Client: My target is an ImmA/IrrE family metallo-endopeptidase from Oscillospiraceae. The site spans several strands, their neighbouring loops and a bit of helix.

Target: MLGISCSEIRKKVRRLVSRYKTSDPSELCRCMDIILCEADFGNSETAIKAMTMTVSRVSCIQYSRTLPDVVRHFIIAHELGHAVLHRRNHIDTGFFDDVSVTEREANLFAAELLFGESRELYEKMKNSEGSLFQFAAEYKVPYELLAYKIEIMKDEGYDVPELPYRPDSRFLGGNLWNEKCCNCG

Starting minibinder: MSQEVLELKSQVEQKVYELATSGKNPKENRLRIGQIFTLFPEYLNAVKEGDKKKAERLKQKTLEKIQ

Here is the predicted structure of the unmutated complex.
Amino acid sequence: MLGISCSEIRKKVRRLVSRYKTSDPSELCRCMDIILCEADFGNSETAIKAMTMTVSRVSCIQYSRTLPDVVRHFIIAHELGHAVLHRRNHIDTGFFDDVSVTEREANLFAAELLFGESRELYEKMKNSEGSLFQFAAEYKVPYELLAYKIEIMKDEGYDVPELPYRPDSRFLGGNLWNEKCCNCG
Amino acid sequence: MSQEVLELKSQVEQKVYELATSGKNPKENRLRIGQIFTLFPEYLNAVKEGDKKKAERLKQKTLEKIQ
């Protein structure tokens, strides 16, 4: 399945930020009339962290009440990526489909939104003596999200470091339903 | 996904569609959509976690909201 290119995602993010004069995911939800709801998913390792549902162009993002503020910030950006890029006239649960392409796209969206313009980030990275892990910690973002921003920068033609490993497309999002564990027949 | 889950999902989708397209009471309908969209994902999580009592309770609450 052909996905949405890094260039298309970057342009869409830049357009949203320009239109609404904010890169804050929660403010963007309010500006775009996306319903943002806290949910009780509990604290289990396998519990849902967040979910996006869209029906008839009405979008809602639910996030776990137990998420730390920093994690919640990133997860809302990821779910906003679903609401913007993967709008459908049905509930997209993610539990029941192989959605690795759309999860990658949501991560690229979140990375572009939260890291901002590549030129500014590139200059900060060039002036940093630490590893990518240390840089991600200083920037207060998951390494995996920074790795997605690096992919966007590479697509733009920046001379960026090689990633030590490819990021997991599902590192932020809710857990998929494991149909193999439920396949008892 | 069980047939029961798929049936509730369909009912949720239909009701949200109706509320979203009604044209009447838009603030009230958006609030109700938000309530449905909170309950149903909690139901899905309860099903995923195997918590049958919580799943049944949340199913009934969801059904009450989509009446």

Consultant: All structures and binding changes here are computed, with none measured at the bench. Substitutions refer to the binder, and each candidate is compared with the current lead, initially your starting design.

Client: What does p.Asn45Met do?

Consultant: It is predicted to bind worse. Asn45, in binder helix 2, hydrogen-bonds to the backbone of target Phe41 and Ile48. Methionine lacks the amide for those bonds, though its own placement is uncertain.

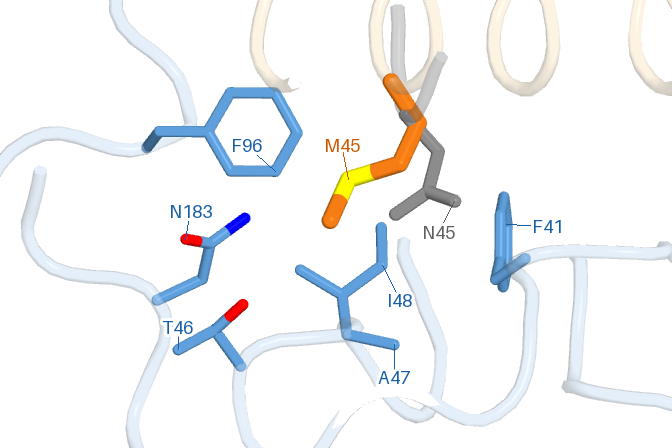
p.Asn45Met, with the old side chain gray, the new one orange, and target residues including Phe41 and Ile48 blue. The close-ups each come from a single predicted structure, whose polar contacts are dashed; a bond that most other predictions lack is treated as absent in the text.

Client: And p.Asn45Phe?

Consultant: Predicted affinity falls sharply. No reliable pose emerges, but a bulky ring probably suits this backbone-binding position poorly.

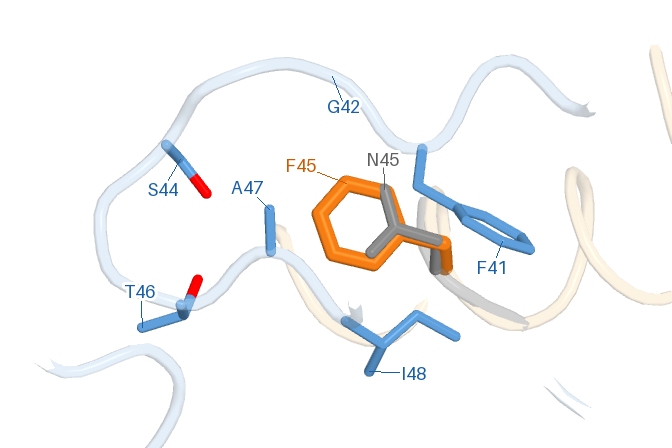
p.Asn45Phe beside target Phe41, Ala47 and Ile48.

Client: What about p.Leu44Glu?

Consultant: It is expected to reduce affinity greatly. Leu44, in binder helix 2, rests against target Met51 and Phe95. The new arrangement is uncertain, but burying a charge in that greasy patch is likely costly.

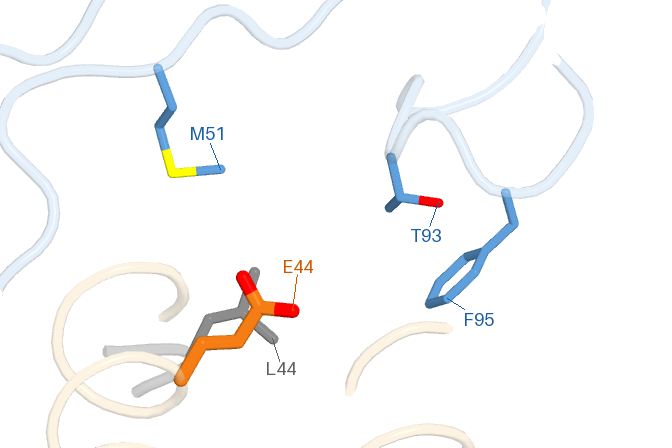
p.Leu44Glu with target Met51, Thr93 and Phe95.

Client: How does p.Phe40Asp fare?

Consultant: This candidate is predicted to bind far worse. The original helix 2 ring lies against target Ile91. A small, charged aspartate presumably cannot replace that hydrophobic cover, although its contacts are unresolved.

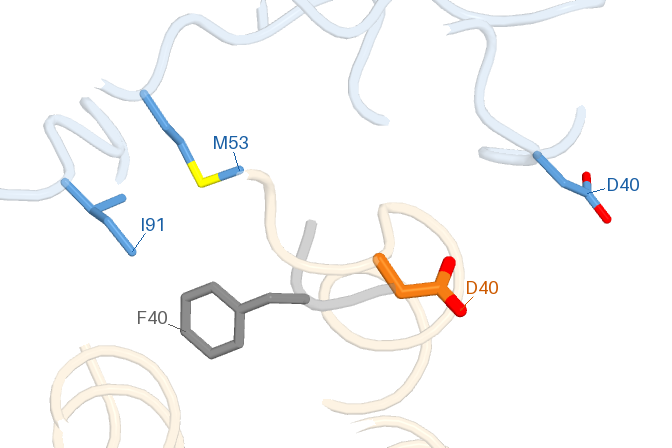
p.Phe40Asp laid onto the earlier pose, with target Asp40, Met53 and Ile91.

Client: And p.Ala20Leu, in helix 1?

Consultant: Predicted affinity falls. Alanine only grazes target Ser56 and Val58, while leucine engages both, plus Val55. However, binder Tyr17 loses target Ser56, and binder Glu49 stops nestling against target Thr46, so the bulk may displace other contacts.

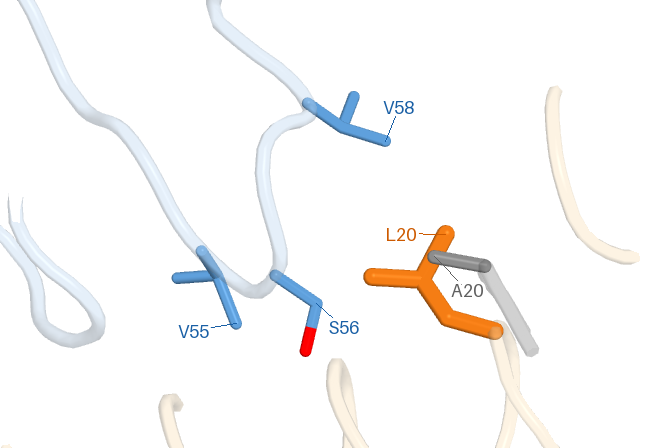
p.Ala20Leu with target Val55, Ser56 and Val58.

Client: What happens with p.Glu49Ala?

Consultant: A large fall in affinity is predicted. Glu49, in binder helix 2, hydrogen-bonds to target Ser44 and Thr46 and touches Ala47. Alanine may be too short to hold that loop, but there is no dependable pose to check.

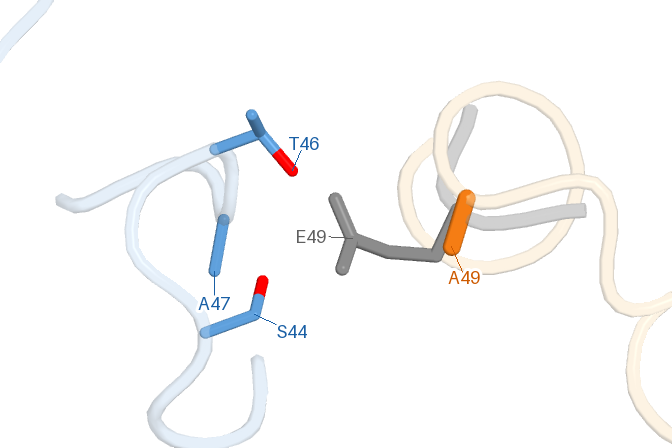
p.Glu49Ala with target Ser44, Thr46 and Ala47.

Client: Next door, p.Lys48Gln?

Consultant: Predicted affinity is essentially unchanged. Glutamine keeps lysine's hydrogen bond to the backbone of target Thr46, suggesting that the positive charge is dispensable. The substitution is not kept.

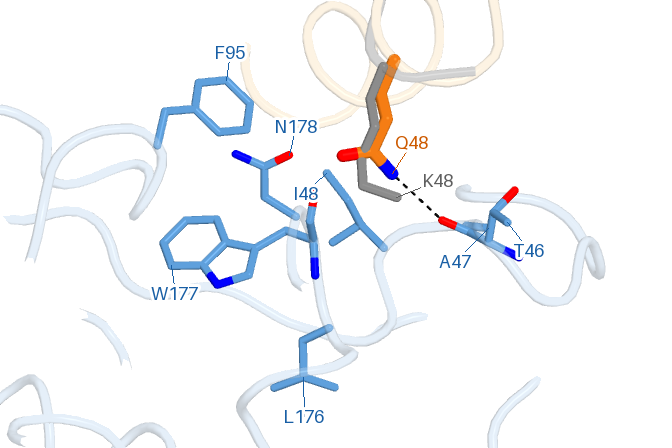
p.Lys48Gln near target Thr46, Ile48 and Phe95.

Client: What of p.Leu44Ile?

Consultant: It is predicted to bind worse. The side chain trades target Met51 and Phe95 for Thr93 and Phe96. Isoleucine is also hydrophobic but branches nearer the backbone, so shape seems to matter too.

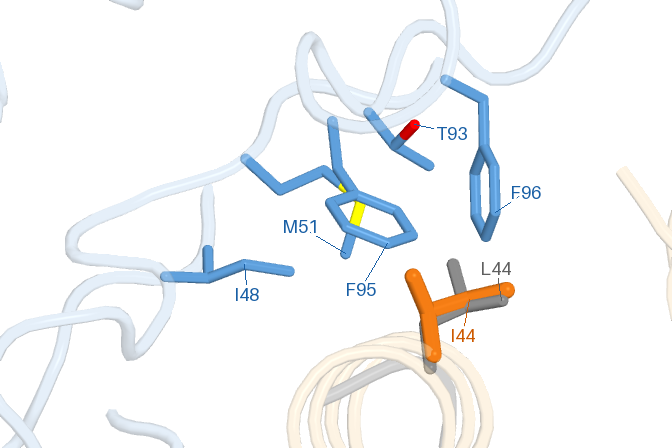
p.Leu44Ile among target Met51, Thr93, Phe95 and Phe96.

Client: And p.Lys48Glu?

Consultant: That is expected to reduce affinity severely. The pose is uncertain, but unlike lysine and glutamine, glutamate cannot donate a side-chain hydrogen bond, which may cost the link to target Thr46.

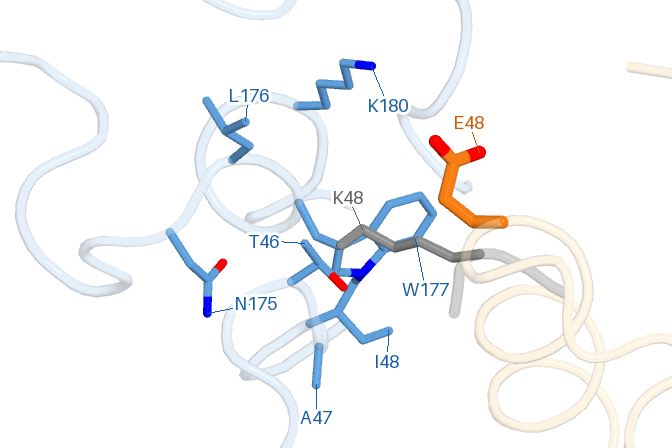
p.Lys48Glu near target Thr46, Ala47 and Ile48.

Client: How about p.Tyr17Asp?

Consultant: Predicted affinity rises greatly, making this the current lead. In helix 1, tyrosine simply leans on target Ser56, whereas aspartate also hydrogen-bonds to it. A compact acceptor plausibly suits that polar loop residue. Binder Phe40 and Lys48 also gain contacts with target Met53 and Ile48, respectively.

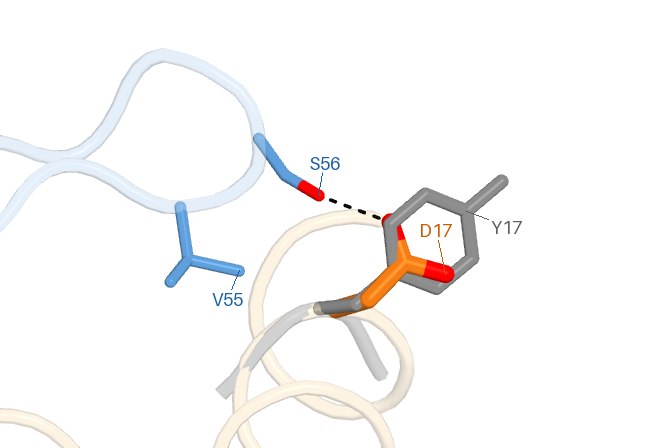
p.Tyr17Asp with target Val55 and Ser56.

Client: On that background, p.Met1Ser?

Consultant: It is predicted to bind about as well, and is not carried forward. The binder's terminal methionine touches target Thr93 and Phe96, while serine finds no lasting partner, so those contacts appear to add little.

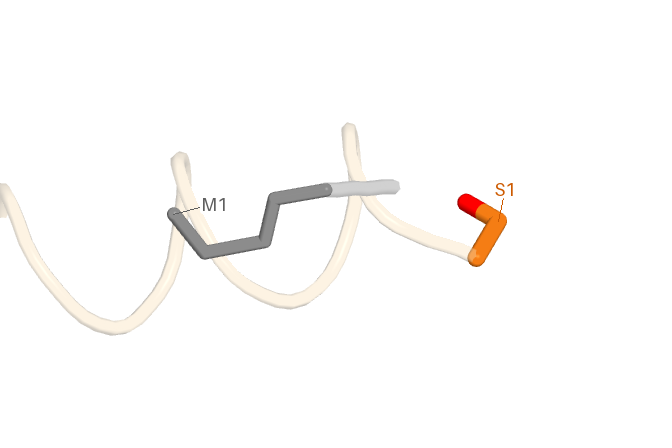
p.Met1Ser, with the old binder laid onto the new pose.

Client: What does p.Thr38Trp do?

Consultant: Predicted affinity falls steeply. Threonine in helix 2 skims target Cys37 and Glu38, and tryptophan merely brushes Glu38 and Gln62. Binder Phe40 loses target Met53, but the contacts do not readily explain so large a drop.

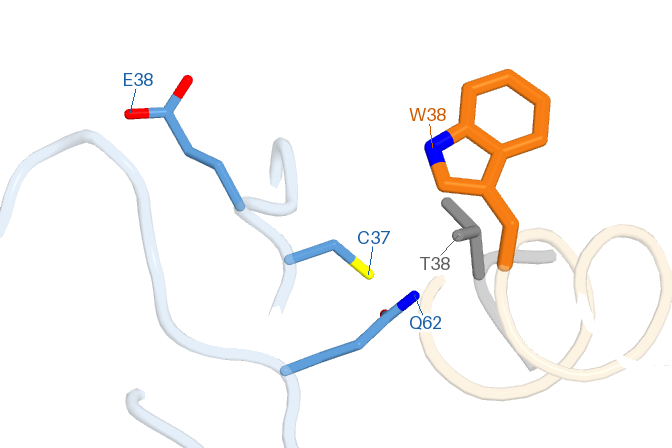
p.Thr38Trp with target Cys37, Glu38 and Gln62.

Client: And p.Arg30His?

Consultant: The candidate is predicted to bind much worse. Arg30, in binder helix 2, forms a salt bridge with target Asp33, hydrogen-bonds to its backbone and lies against Ile35. Histidine, shorter and mostly neutral, sustains none of this.

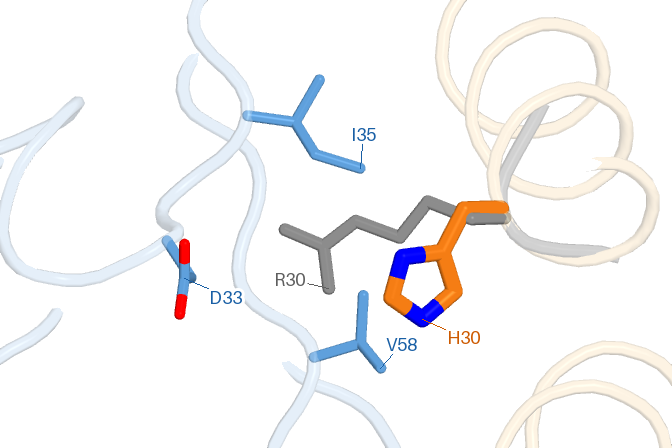
p.Arg30His with target Asp33, Ile35 and Val58.

Client: What about p.Arg30Phe?

Consultant: It is expected to reduce affinity greatly as well. Phenylalanine retains target Ile35 but loses Asp33, which points to arginine's polar interactions as the important part.

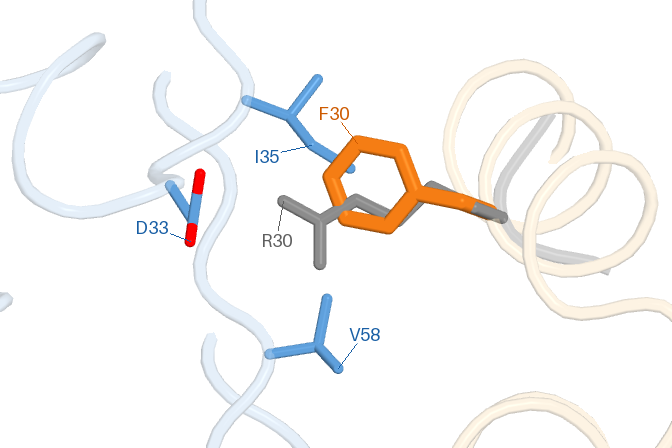
p.Arg30Phe with target Asp33, Ile35 and Val58.

Client: How does p.Pro41Ala fare?

Consultant: It is expected to enhance affinity, and joins p.Tyr17Asp in the current lead. Proline touches target Phe41, Met51, Met53 and Gln62, while alanine keeps only Phe41 and Gln62. Binder Glu13, Phe37 and Thr38 gain target Val55, Ile91 and Ala39, respectively, although backbone hydrogen bonds to target Gln62 and Ala47 go. Removing proline may let helix 2 settle more favorably.

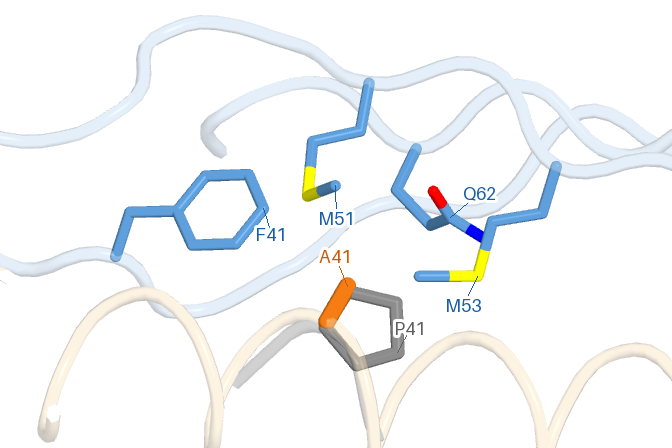
p.Pro41Ala with target Phe41, Met51, Met53 and Gln62.

Client: Then p.Ala41Phe?

Consultant: Predicted affinity falls. The ring regains target Met51 and Met53, but binder Val12 loses its contact with target Ile91, and binder Glu13 its hydrogen bond there. Bulk at this position may shift helix 1 away from that loop.

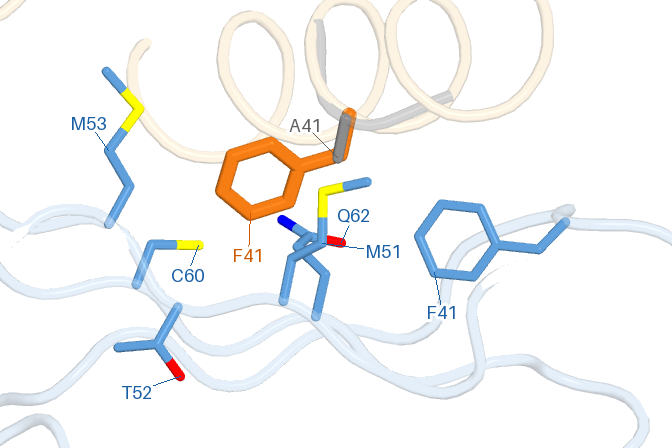
p.Ala41Phe amid target Phe41, Met51, Met53 and Gln62.

Client: And p.Asp17Glu?

Consultant: Predicted affinity holds about level, so aspartate stays. Glutamate touches target Ser56 without the hydrogen bond. The advantage over tyrosine may therefore come from negative charge or losing the ring, more than from that bond.

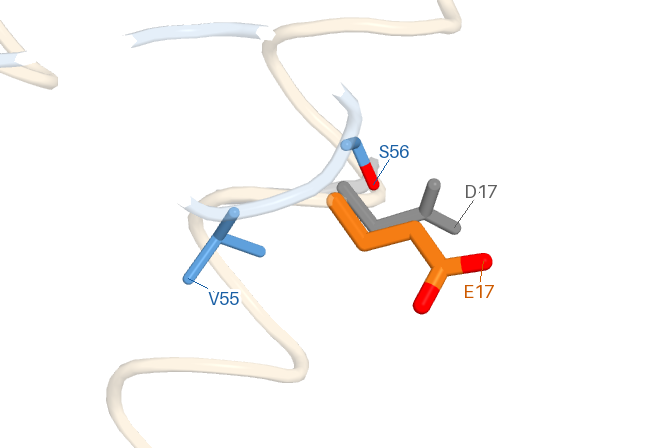
p.Asp17Glu with target Val55 and Ser56.

Client: What happens with p.Glu49Ile?

Consultant: It is predicted to bind much the same, and the current lead stands. Isoleucine gives up the hydrogen bonds but sits against target Ser44 and Ala47. Given alanine's result, enough bulk to reach this loop may matter more than charge.

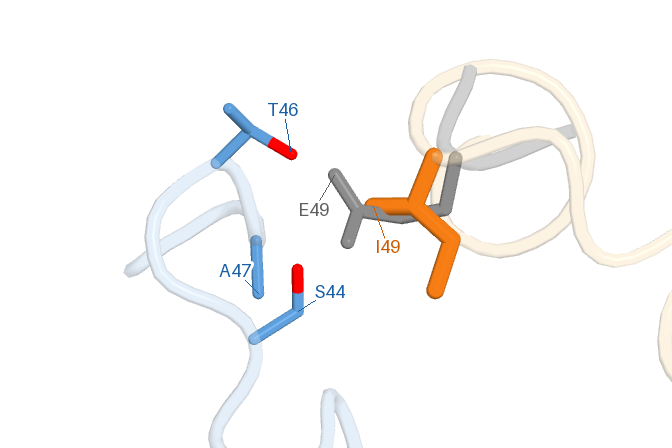
p.Glu49Ile with target Ser44, Thr46 and Ala47.

Client: Which design comes out best overall?

Consultant: The one carrying p.Tyr17Asp + p.Pro41Ala. It is predicted to bind far better than the start, with a confidently modelled interface.

Its sequence: MSQEVLELKSQVEQKVDELATSGKNPKENRLRIGQIFTLFAEYLNAVKEGDKKKAERLKQKTLEKIQ

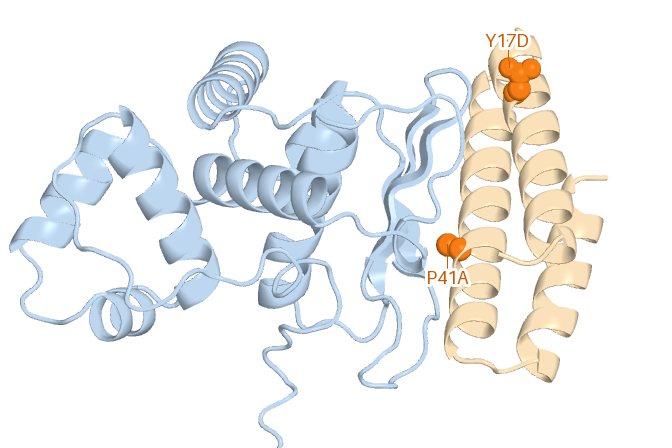
The final complex, with the target pale blue, the binder pale orange and the side chains of p.Tyr17Asp + p.Pro41Ala as orange spheres.

Client: So what does this target want from a binder?

Consultant: The predictions favor a hydrophobic centre with polar anchors around it. Binder Phe40 covers target Met53 and Ile91, and binder Leu44 fits against target Met51 and Phe95. Binder Phe37 shares that surface, though no candidate tests it. The anchors are binder Arg30, paired with target Asp33, and binder Asn45, bonded to the target backbone.

Elsewhere on the binder, they favor an acidic residue at 17, a small helix-friendly one at 41, a hydrogen-bond donor at 48 and a side chain large enough to reach the target loop at 49. They argue against acids at 40, 44 or 48, isoleucine at 44, hydrophobic replacements for the anchors, and extra bulk at 20, 38 or 41, even where it adds contacts.